The target was a 2Fe-2S iron-sulfur cluster binding domain-containing protein from a Saprospiraceae bacterium.

Target sequence: MEWLTVYIRDKNQIDHAIQIPNEASYSLMELLKASELPILGTCGGMALCASCHIYVHSENILPGMKDAEELLLDSLVNSQTNSRLSCQIPVGDYLDQLIIEIADQ

Starting nanobody, numbered sequentially along the chain: QVQLVESGGGLVQAGGSLRLSCAASGIIVSDRVMAWYRQDPGKQRALVARIISDDGTKYDDSVKGRFTISRDNAKNTVHLQMNSLKPEDTAVYYCNAREMFEREGYWGQGTQVTVSS

Predicted structure:
Amino acid sequence: MEWLTVYIRDKNQIDHAIQIPNEASYSLMELLKASELPILGTCGGMALCASCHIYVHSENILPGMKDAEELLLDSLVNSQTNSRLSCQIPVGDYLDQLIIEIADQ
Amino acid sequence: QVQLVESGGGLVQAGGSLRLSCAASGIIVSDRVMAWYRQDPGKQRALVARIISDDGTKYDDSVKGRFTISRDNAKNTVHLQMNSLKPEDTAVYYCNAREMFEREGYWGQGTQVTVSS
């Protein structure tokens, strides 16, 4: 099993380095939630919602946004050019050494 | 004042090696995300390699296995060892230093690497 390292600033402005398994059946949000850190809002990852909103601070090339993700992010007042919804990002090799910040809701 | 000074660029034949150095002042390299970027004419700067810690390195796929980023904390310097150079590696290489969760940082002035066939 291959492990990936992700660097995270959580909602409380605390920085973490976590290890996640490289399992393509999961989304990034699901593995962040499984890390037991206080890093996610109320979204269970089943539907698009703002609680899985993150800022990507690193150069990783992630899978492109689908129209629904883009529309939701466009509706958020705190959305930025580096915004993604973590529930919409499948786990894959491209996540290794990713640097993200949990967006405040 | 933060200053990043690159050196070690030049002309080299394909298959050769170069070692780029970035001497930093006004920051401590072990406290920053340090990186090397390249710029081709008319394009945006692209990441070549970055280092957060000895185990926290990332490389562009095209250089993986050929280039190694490292830092010398005692000399406050970051290096890029460039082996098995190809003509496609020809570019201006820039040293970059930033905070992990900041988009902006400090840039050096760049050093030219030219690889002839």
């Amino acid at each position: 099993m291959e492990w990936l390292t992700v660097y995270i600033r959580d909602k409380n402005q605390i920085d973490h380095a976590i290890q996640i398994p490289n399992e393509a059946s999961y989304s990034l949000m699901e593995l962040l939630k499984a890390s037991e850190l206080p890093i996610l809002g109320t979204c269970g990852g089943m539907a698009l919602c703002a609680s899985c909103h993150i800022y990507v601070h690193s150069e990783n090339i992630l899978p492109g946004m689908k129209d629904a993700e883009e529309l939701l992010l466009d509706s958020l007042v705190n959305s930025q050019t580096n915004s993604r919804l973590s529930c919409q990002i499948p786990v894959g090799d491209y996540l290794d050494q990713l640097i993200i910040e949990i967006a405040d809701q | 004042q933060v200053q990043l000074v690159e050196s070690g660029g030049g002309l080299v034949q394909a298959g050769g090696s170069l070692r780029l150095s970035c001497a930093a002042s006004g920051i401590i390299v072990s406290d920053r995300v340090m990186a090397w970027y390249r710029q081709d004419p008319g394009k945006q700067r692209a990441l070549v390699a970055r280092i957060i810690s000895d185990d926290g390195t990332k490389y562009d796929d095209s250089v993986k296995g050929r280039f190694t980023i490292s830092r010398d904390n005692a000399k406050n310097t970051v290096h890029l060892q460039m082996n098995s150079l190809k003509p496609e590696d020809t570019a201006v290489y820039y040293c970059n230093a930033r905070e992990m969760f900041e988009r902006e940082g400090y840039w050096g002035q760049g050093t030219q690497v030219t690889v002839s066939s």

Every structure and binding effect described here was computed rather than measured.

## Mutant 1: I52D

The binder's Ile52, in CDR2, rested against the target's Tyr7 and Ile99. Swapping it for aspartate was predicted to impair binding severely, and the starting design remained the baseline. No reliable complex was obtained, probably because a charged carboxylate is costly to bury beside an aromatic ring and an aliphatic side chain.

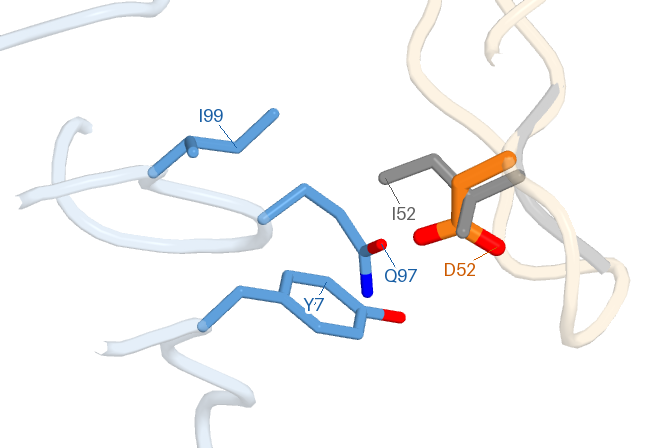
I52D overlaid on the baseline pose near Tyr7, Gln97 and Ile99, with the old side chain gray, the new one orange and target residues blue. Each close-up shows one of several predicted models, with close polar atoms joined by dashes; some don't hold up in repeat predictions, and the text doesn't count them.

## Mutant 2: D55G

Asp55 of CDR2 only grazed the target's Gln97. With glycine in its place, predicted binding was essentially unchanged, and the baseline stood. Gly55 made no lasting contact, and the binder's Ile52 lost its packing on target Ile99. The aspartate had apparently contributed little.

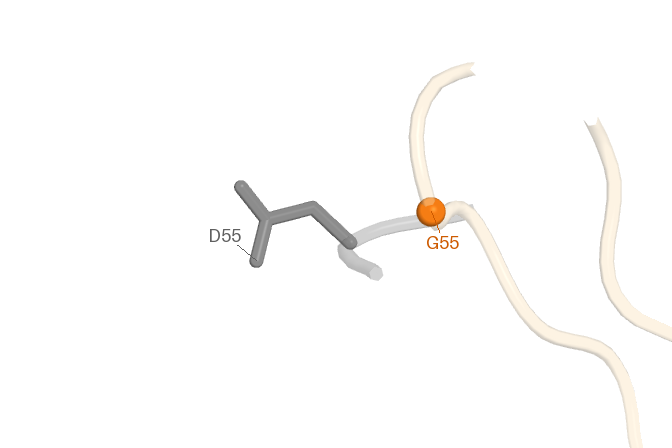
D55G, with the old binder overlaid on the new pose and no target residue near enough to draw.

## Mutant 3: R50Q/T57Q

In CDR2, Arg50 lay against the target's Glu59, formed a salt bridge with it and hydrogen-bonded to the backbone of target Gln97. Thr57 merely brushed Gln97. The double mutant was far inferior by the score and was discarded. It had no dependable pose. Glutamine is shorter than arginine and neutral, so loss of the salt bridge was a likely cause, although the swaps were not separated.

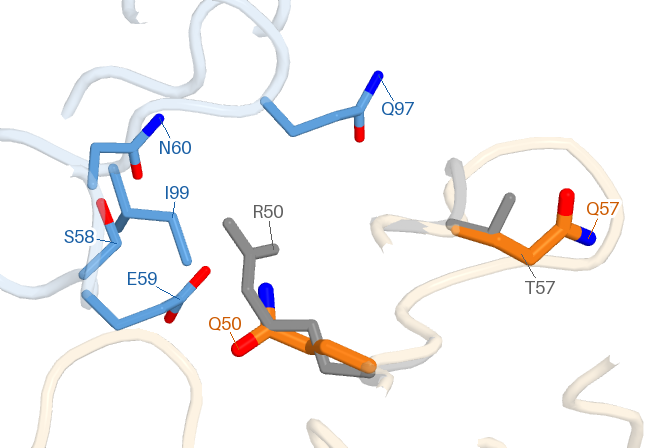
R50Q/T57Q overlaid on the baseline pose near target Ser58, Glu59 and Gln97.

## Mutant 4: I52T/T57I

These CDR2 swaps replaced Ile52, which contacted the target's Tyr7 and Ile99, and Thr57, at the edge of target Gln97. Predicted affinity was higher, and this mutant became the baseline. Thr52 still packed against Tyr7 and now hydrogen-bonded to it, though it no longer packed on Ile99. Ile57 only skimmed Gln97. Threonine keeps isoleucine's branched shape while offering an uncharged hydroxyl, which plausibly suited the tyrosine, but either swap could have contributed.

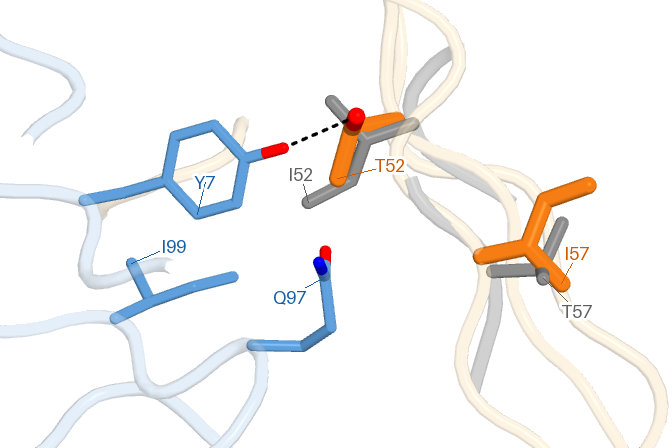
I52T/T57I beside target Tyr7, Gln97 and Ile99.

## Mutant 5: M100I

Met100, in CDR3, leaned on the target's Tyr7 and Ile99. The isoleucine mutant was predicted to bind more weakly and was not kept. Ile100 touched the same residues, so the contacts did not explain the loss. A flexible, unbranched methionine may simply have fitted this surface more closely.

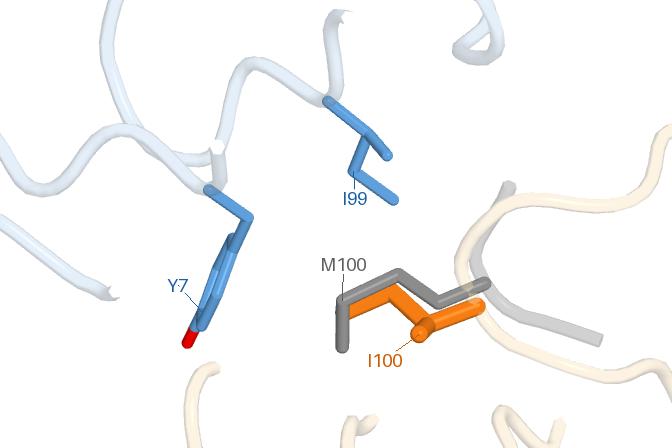
M100I beside target Tyr7 and Ile99.

## Mutant 6: G56F/K58E/R98L/E102D

In CDR2, Gly56 lay just within reach of the target's Tyr7 and Gln97, and Lys58 packed against target Glu59 and Gln97. In CDR3, Arg98 hydrogen-bonded to the backbone of target His57, a residue that the binder's Glu102 grazed. Predicted binding was greatly reduced, and the swaps were dropped. No credible pose emerged. Glu58 would have faced a like charge on Glu59, leucine could not have supplied the arginine's hydrogen bond, and phenylalanine may have crowded the loop.

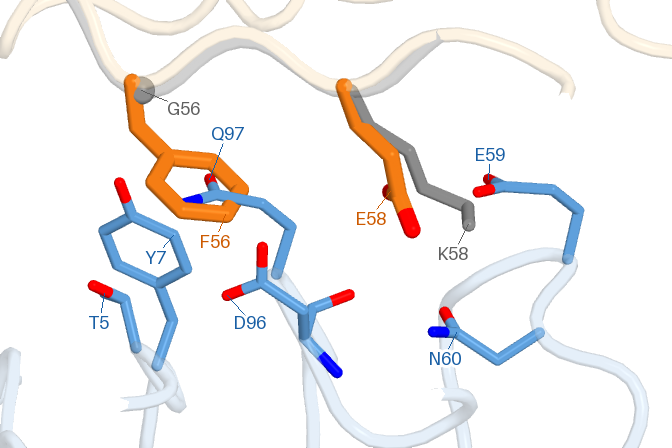
K58E and G56F overlaid on the baseline pose near target Tyr7, Glu59 and Gln97.

## Mutant 7: S53P

Ser53 of CDR2 had no persistent contact with the target. Proline here was predicted to improve binding, and the swap was carried into the baseline. Pro53 made no steady contact either, so the benefit was presumably indirect. Its ring restricts the backbone and may have held the binder's neighboring Thr52 and Asp54 toward target Tyr7.

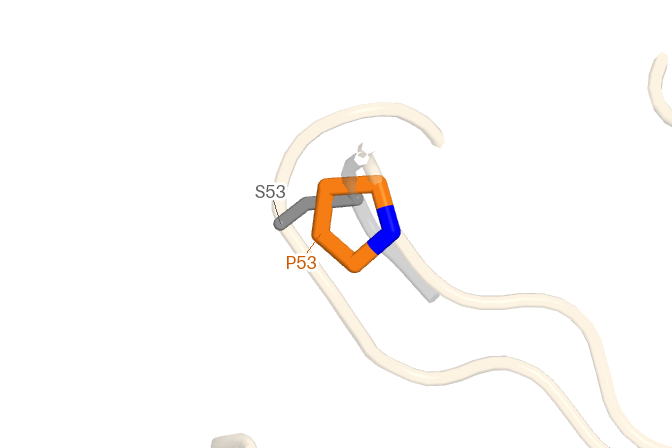
S53P, with no target residue near enough to draw.

## Mutant 8: R32K

Arg32, in CDR1, did not engage the target steadily. The lysine mutant was comparable by the score and was not adopted. Lys32 likewise had no regular partner, although the binder's Arg103 gained a hydrogen bond to target Thr81. Keeping the same charge outside the interface apparently mattered little.

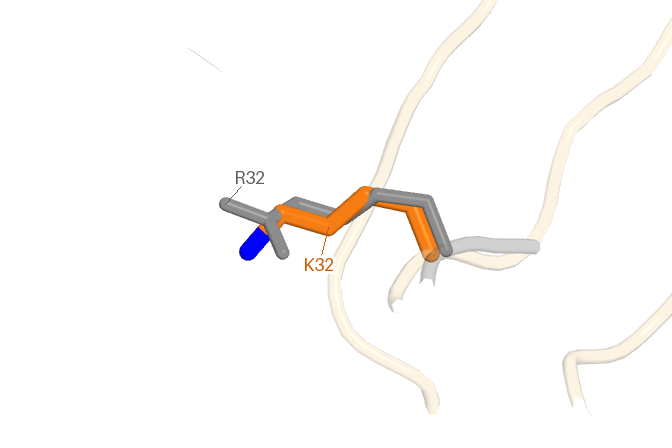
R32K, shown without target residues because none lies close by.

## Mutant 9: D31E

The adjacent CDR1 residue, Asp31, also lacked a stable target contact. Lengthening it to glutamate left predicted affinity about level, so the baseline was retained. The extra methylene group brought no steady contact, which probably explained the neutral result.

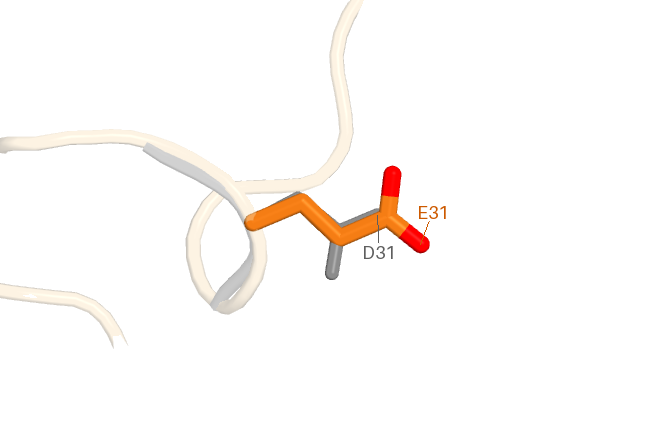
D31E, with no target residue within drawing range.

## Mutant 10: D54T/R103T

In the baseline, Asp54 of CDR2 packed against and hydrogen-bonded to the target's Tyr7, while Arg103 of CDR3 hydrogen-bonded to target Gln80. With threonine at both positions, predicted affinity was lower, and the pair was set aside. Thr54 only grazed Tyr7, and the binder's Thr52 lost its own bond to that residue. Thr103 lightly touched target Val56, His57 and Asn82. The lost hydrogen bonds, on either side of the interface, could account for the decline.

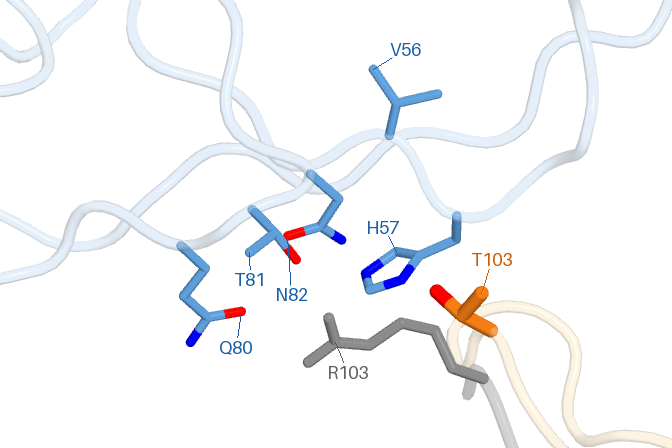
R103T near target Val56, His57, Gln80 and Asn82.

## Mutant 11: K58T/R103G

The binder's Lys58 lay across target Glu59 and Gln97, and its Arg103 bonded to target Gln80. Shortening both was predicted to impair binding, leaving the baseline as it was. Thr58 scarcely reached Gln97, and Gly103 had no steady contact. The binder's Arg50 also stopped packing on Glu59, while framework Tyr37 gained a hydrogen bond to that glutamate. The new bond seemingly did not make up for removing long, positive side chains from an acidic target's surface.

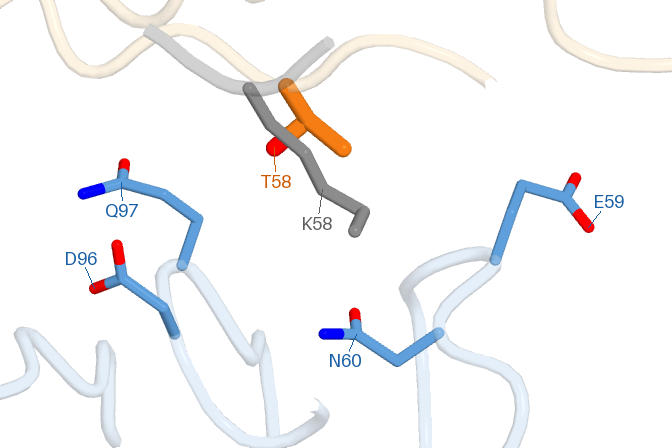
K58T near target Glu59, Asn60, Asp96 and Gln97.

## Mutant 12: D31E/R32K/V33L/E102N

None of the replaced residues, Asp31, Arg32 and Val33 in CDR1 or Glu102 in CDR3, held a steady target contact in the baseline. This mutant was predicted to bind more tightly and took over as the baseline. Glu31 and Lys32 still had no partners, Leu33 just reached target Ile99, and Asn102 brushed target His57. The binder's Lys58 gained a salt bridge to target Glu59.

Because D31E and R32K had each been neutral alone, the gain more likely came from V33L, E102N or the combination. Leucine extended toward a hydrophobic patch, and asparagine removed a negative charge near an acidic protein.

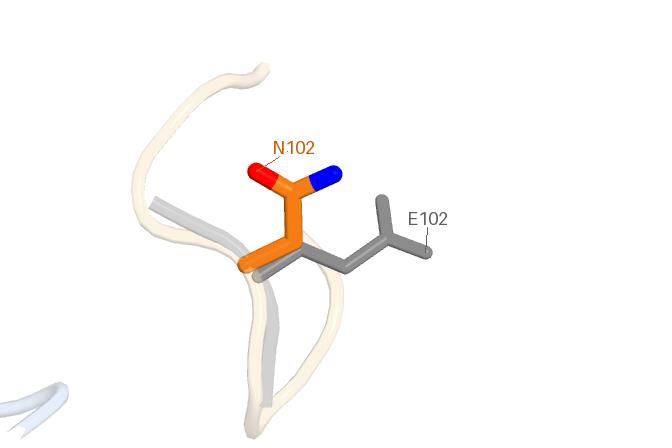
E102N, with no target residue near enough to draw.

## Mutant 13: R50H/I57V/F101A/R103S

The binder's Arg50 bridged target Glu59 and the Gln97 backbone, and its Ile57 skimmed Gln97. Phe101 of CDR3 nestled among target Tyr7, Ile8, Arg9, Asp15, His57, Ile99 and Ile100. Arg103 now packed on His57 and hydrogen-bonded to the backbone of target His57 and Ser58. Predicted affinity was far lower, and the mutant was rejected. No pose could be assigned with confidence. Alanine would have left the phenylalanine's site largely empty, and neither histidine nor serine has arginine's reach.

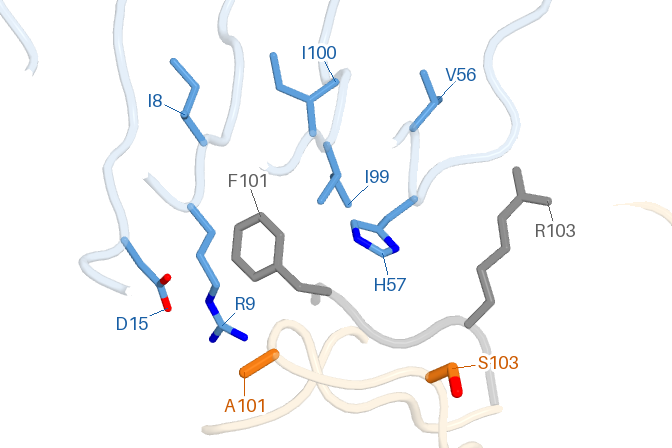
F101A and R103S overlaid on the baseline pose near target Ile8, Arg9, His57 and Ile99.

## Mutant 14: R50E/D54S/G56D/F101I

These swaps altered the binder's Arg50, paired with target Glu59; Asp54, bonded to target Tyr7; Gly56, near Tyr7 and Gln97; and Phe101, in its broad site around target Ile8 and Ile99. Together they were predicted to impair binding greatly and were not retained. The binding mode was unresolved. Charge reversal at position 50 would have turned attraction into repulsion, and isoleucine lacks a flat ring, but no single cause was isolated.

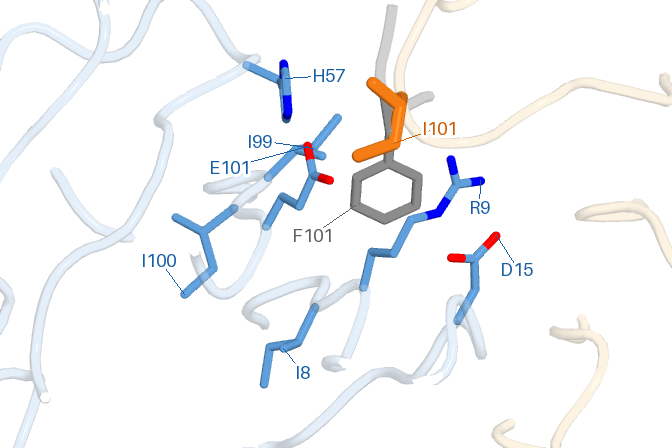
F101I among target Ile8, Arg9, Asp15, His57 and Ile99.

## Mutant 15: R50Y

Here the binder's Arg50, which engaged target Glu59 and the Gln97 backbone, was changed alone. The tyrosine mutant was predicted to bind much more weakly, so arginine stayed. Tyr50 kept the backbone bond and packed on target Ser58, Gln97 and Ile99. The binder's Leu33 also packed on Ile99, and its Tyr37 hydrogen-bonded to Glu59. However, the salt bridge from position 50 was gone, and Lys58 lost both its bridge and its packing with Glu59. Added packing was apparently a poor substitute for charge pairing.

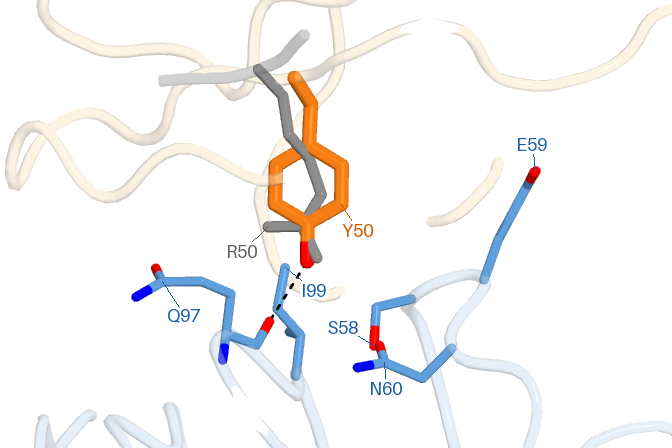
R50Y near target Ser58, Glu59, Gln97 and Ile99.

## Mutant 16: G56P/F101Y

The binder's Gly56 grazed target Tyr7 and Gln97, while its Phe101 occupied the site lined by target Ile8, Arg9, His57, Ile99 and their neighbors. This pair was much inferior by the score and was abandoned.

Tyr101 preserved the ring's contacts and added a hydrogen bond to the Ile8 backbone, and Pro56 touched as lightly as glycine had. The binder's Ile57 backbone gained a bond to Gln97, and its Arg103 packed on target Asn82. Yet Thr52 and Asp54 both lost their hydrogen bonds to Tyr7, and Thr52 its packing too. Proline may have distorted CDR2, or the added hydroxyl may have shifted the binder.

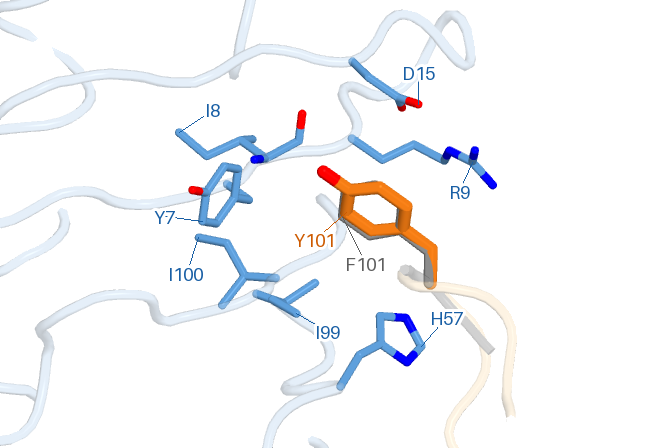
F101Y among target Tyr7, Ile8, Arg9, His57 and Ile99.

## Mutant 17: R50G/F101S

The binder's Arg50 held target Glu59 and Gln97, and its Phe101 spanned the surface from target Tyr7 to Ile100. With glycine and serine in their places, predicted binding was sharply reduced, and the baseline was kept. No trustworthy complex was found, presumably because a salt bridge and the broadest nonpolar contact had been removed together.

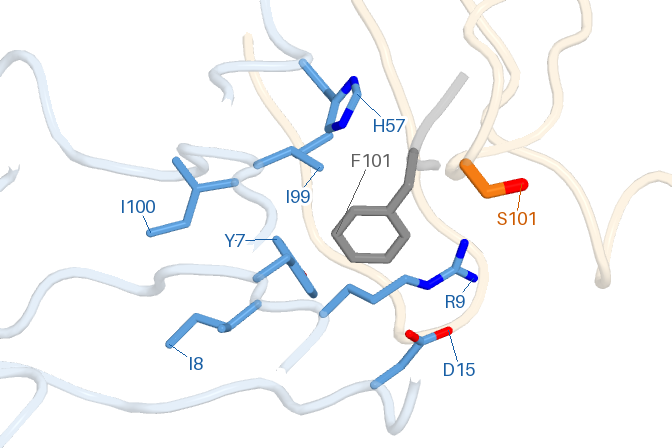
F101S overlaid on the baseline pose near target Tyr7, Ile8, His57 and Ile99.

## Mutant 18: D54F/G56L/M100I/R103S

On the binder, Asp54 bonded to target Tyr7, Gly56 bordered Tyr7 and Gln97, Met100 rested on Tyr7 and Ile99, and Arg103 gripped the backbone of target His57 and Ser58. The mutant proved far inferior by the score and went no further. Its placement was uncertain. M100I had already been unfavorable alone, and the other swaps probably cost hydrogen bonds while crowding CDR2.

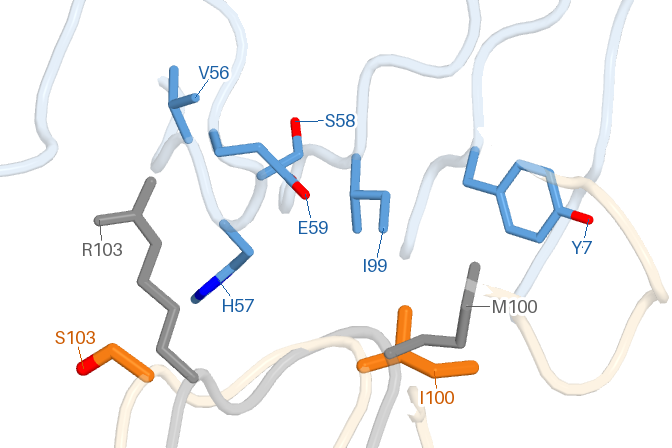
M100I and R103S near target Tyr7, His57, Ser58 and Ile99.

## Mutant 19: G56L/I57R/F101L/R103A

The binder's Gly56 and Ile57 both skirted target Gln97, with Gly56 also near Tyr7. Phe101 sat in its site by target Ile8 and Ile99, and Arg103 bonded to the target backbone at His57 and Ser58. Predicted affinity was much lower, and the baseline remained. No convincing pose resulted. Leucine may have underfilled the aromatic site, alanine could not have made the arginine's bonds, and the bulkier CDR2 residues may have added strain.

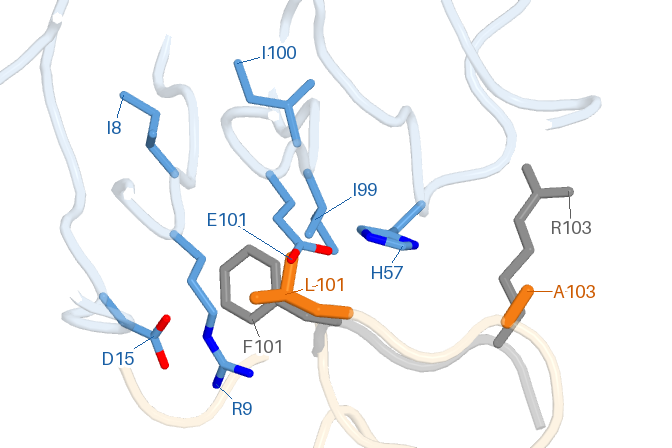
F101L and R103A near target Ile8, Arg9, His57 and Ile99.

## What the predictions favored

The best design was mutant 12, which carried D31E/R32K/V33L/I52T/S53P/T57I/E102N. It was far superior to the starting nanobody by the score, and its interface was modelled with confidence.

Final sequence: QVQLVESGGGLVQAGGSLRLSCAASGIIVSEKLMAWYRQDPGKQRALVARITPDDGIKYDDSVKGRFTISRDNAKNTVHLQMNSLKPEDTAVYYCNAREMFNREGYWGQGTQVTVSS

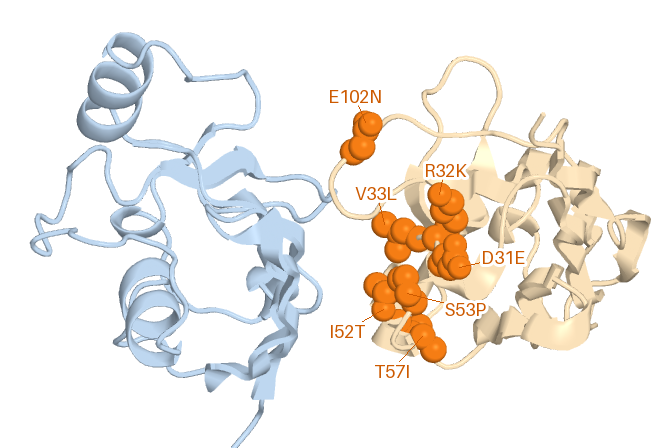
The final complex, with the target pale blue, the binder pale orange and side chains that differ from the start as orange spheres.

The predictions favored positive charge around the target's Glu59, supplied by the binder's Arg50 and Lys58, with framework Leu47 packing alongside. Arg50 had the clearest support, since replacing it alone caused a large predicted loss. At target Tyr7, they favored small hydrogen-bonding partners, Thr52 and Asp54, next to a rigid Pro53, with flexible Met100 covering Tyr7 and Ile99.

In CDR3, Phe101 made the broadest contact, while Arg98 and Arg103 bonded to the target backbone around His57. Every mutant that replaced Phe101, Gly56 or either of these arginines was inferior by the score, although none of those swaps was tested alone.

The predictions thus argued against acidic residues at binder positions 50, 52 and 58, against isoleucine at 100 and, less certainly, against bulk or proline at 56 and smaller side chains at 101 and 103. They tolerated glycine at 55 and conservative swaps at 31 and 32, but did not favor new contacts gained at the expense of the salt bridges to target Glu59 or the hydrogen bonds to target Tyr7.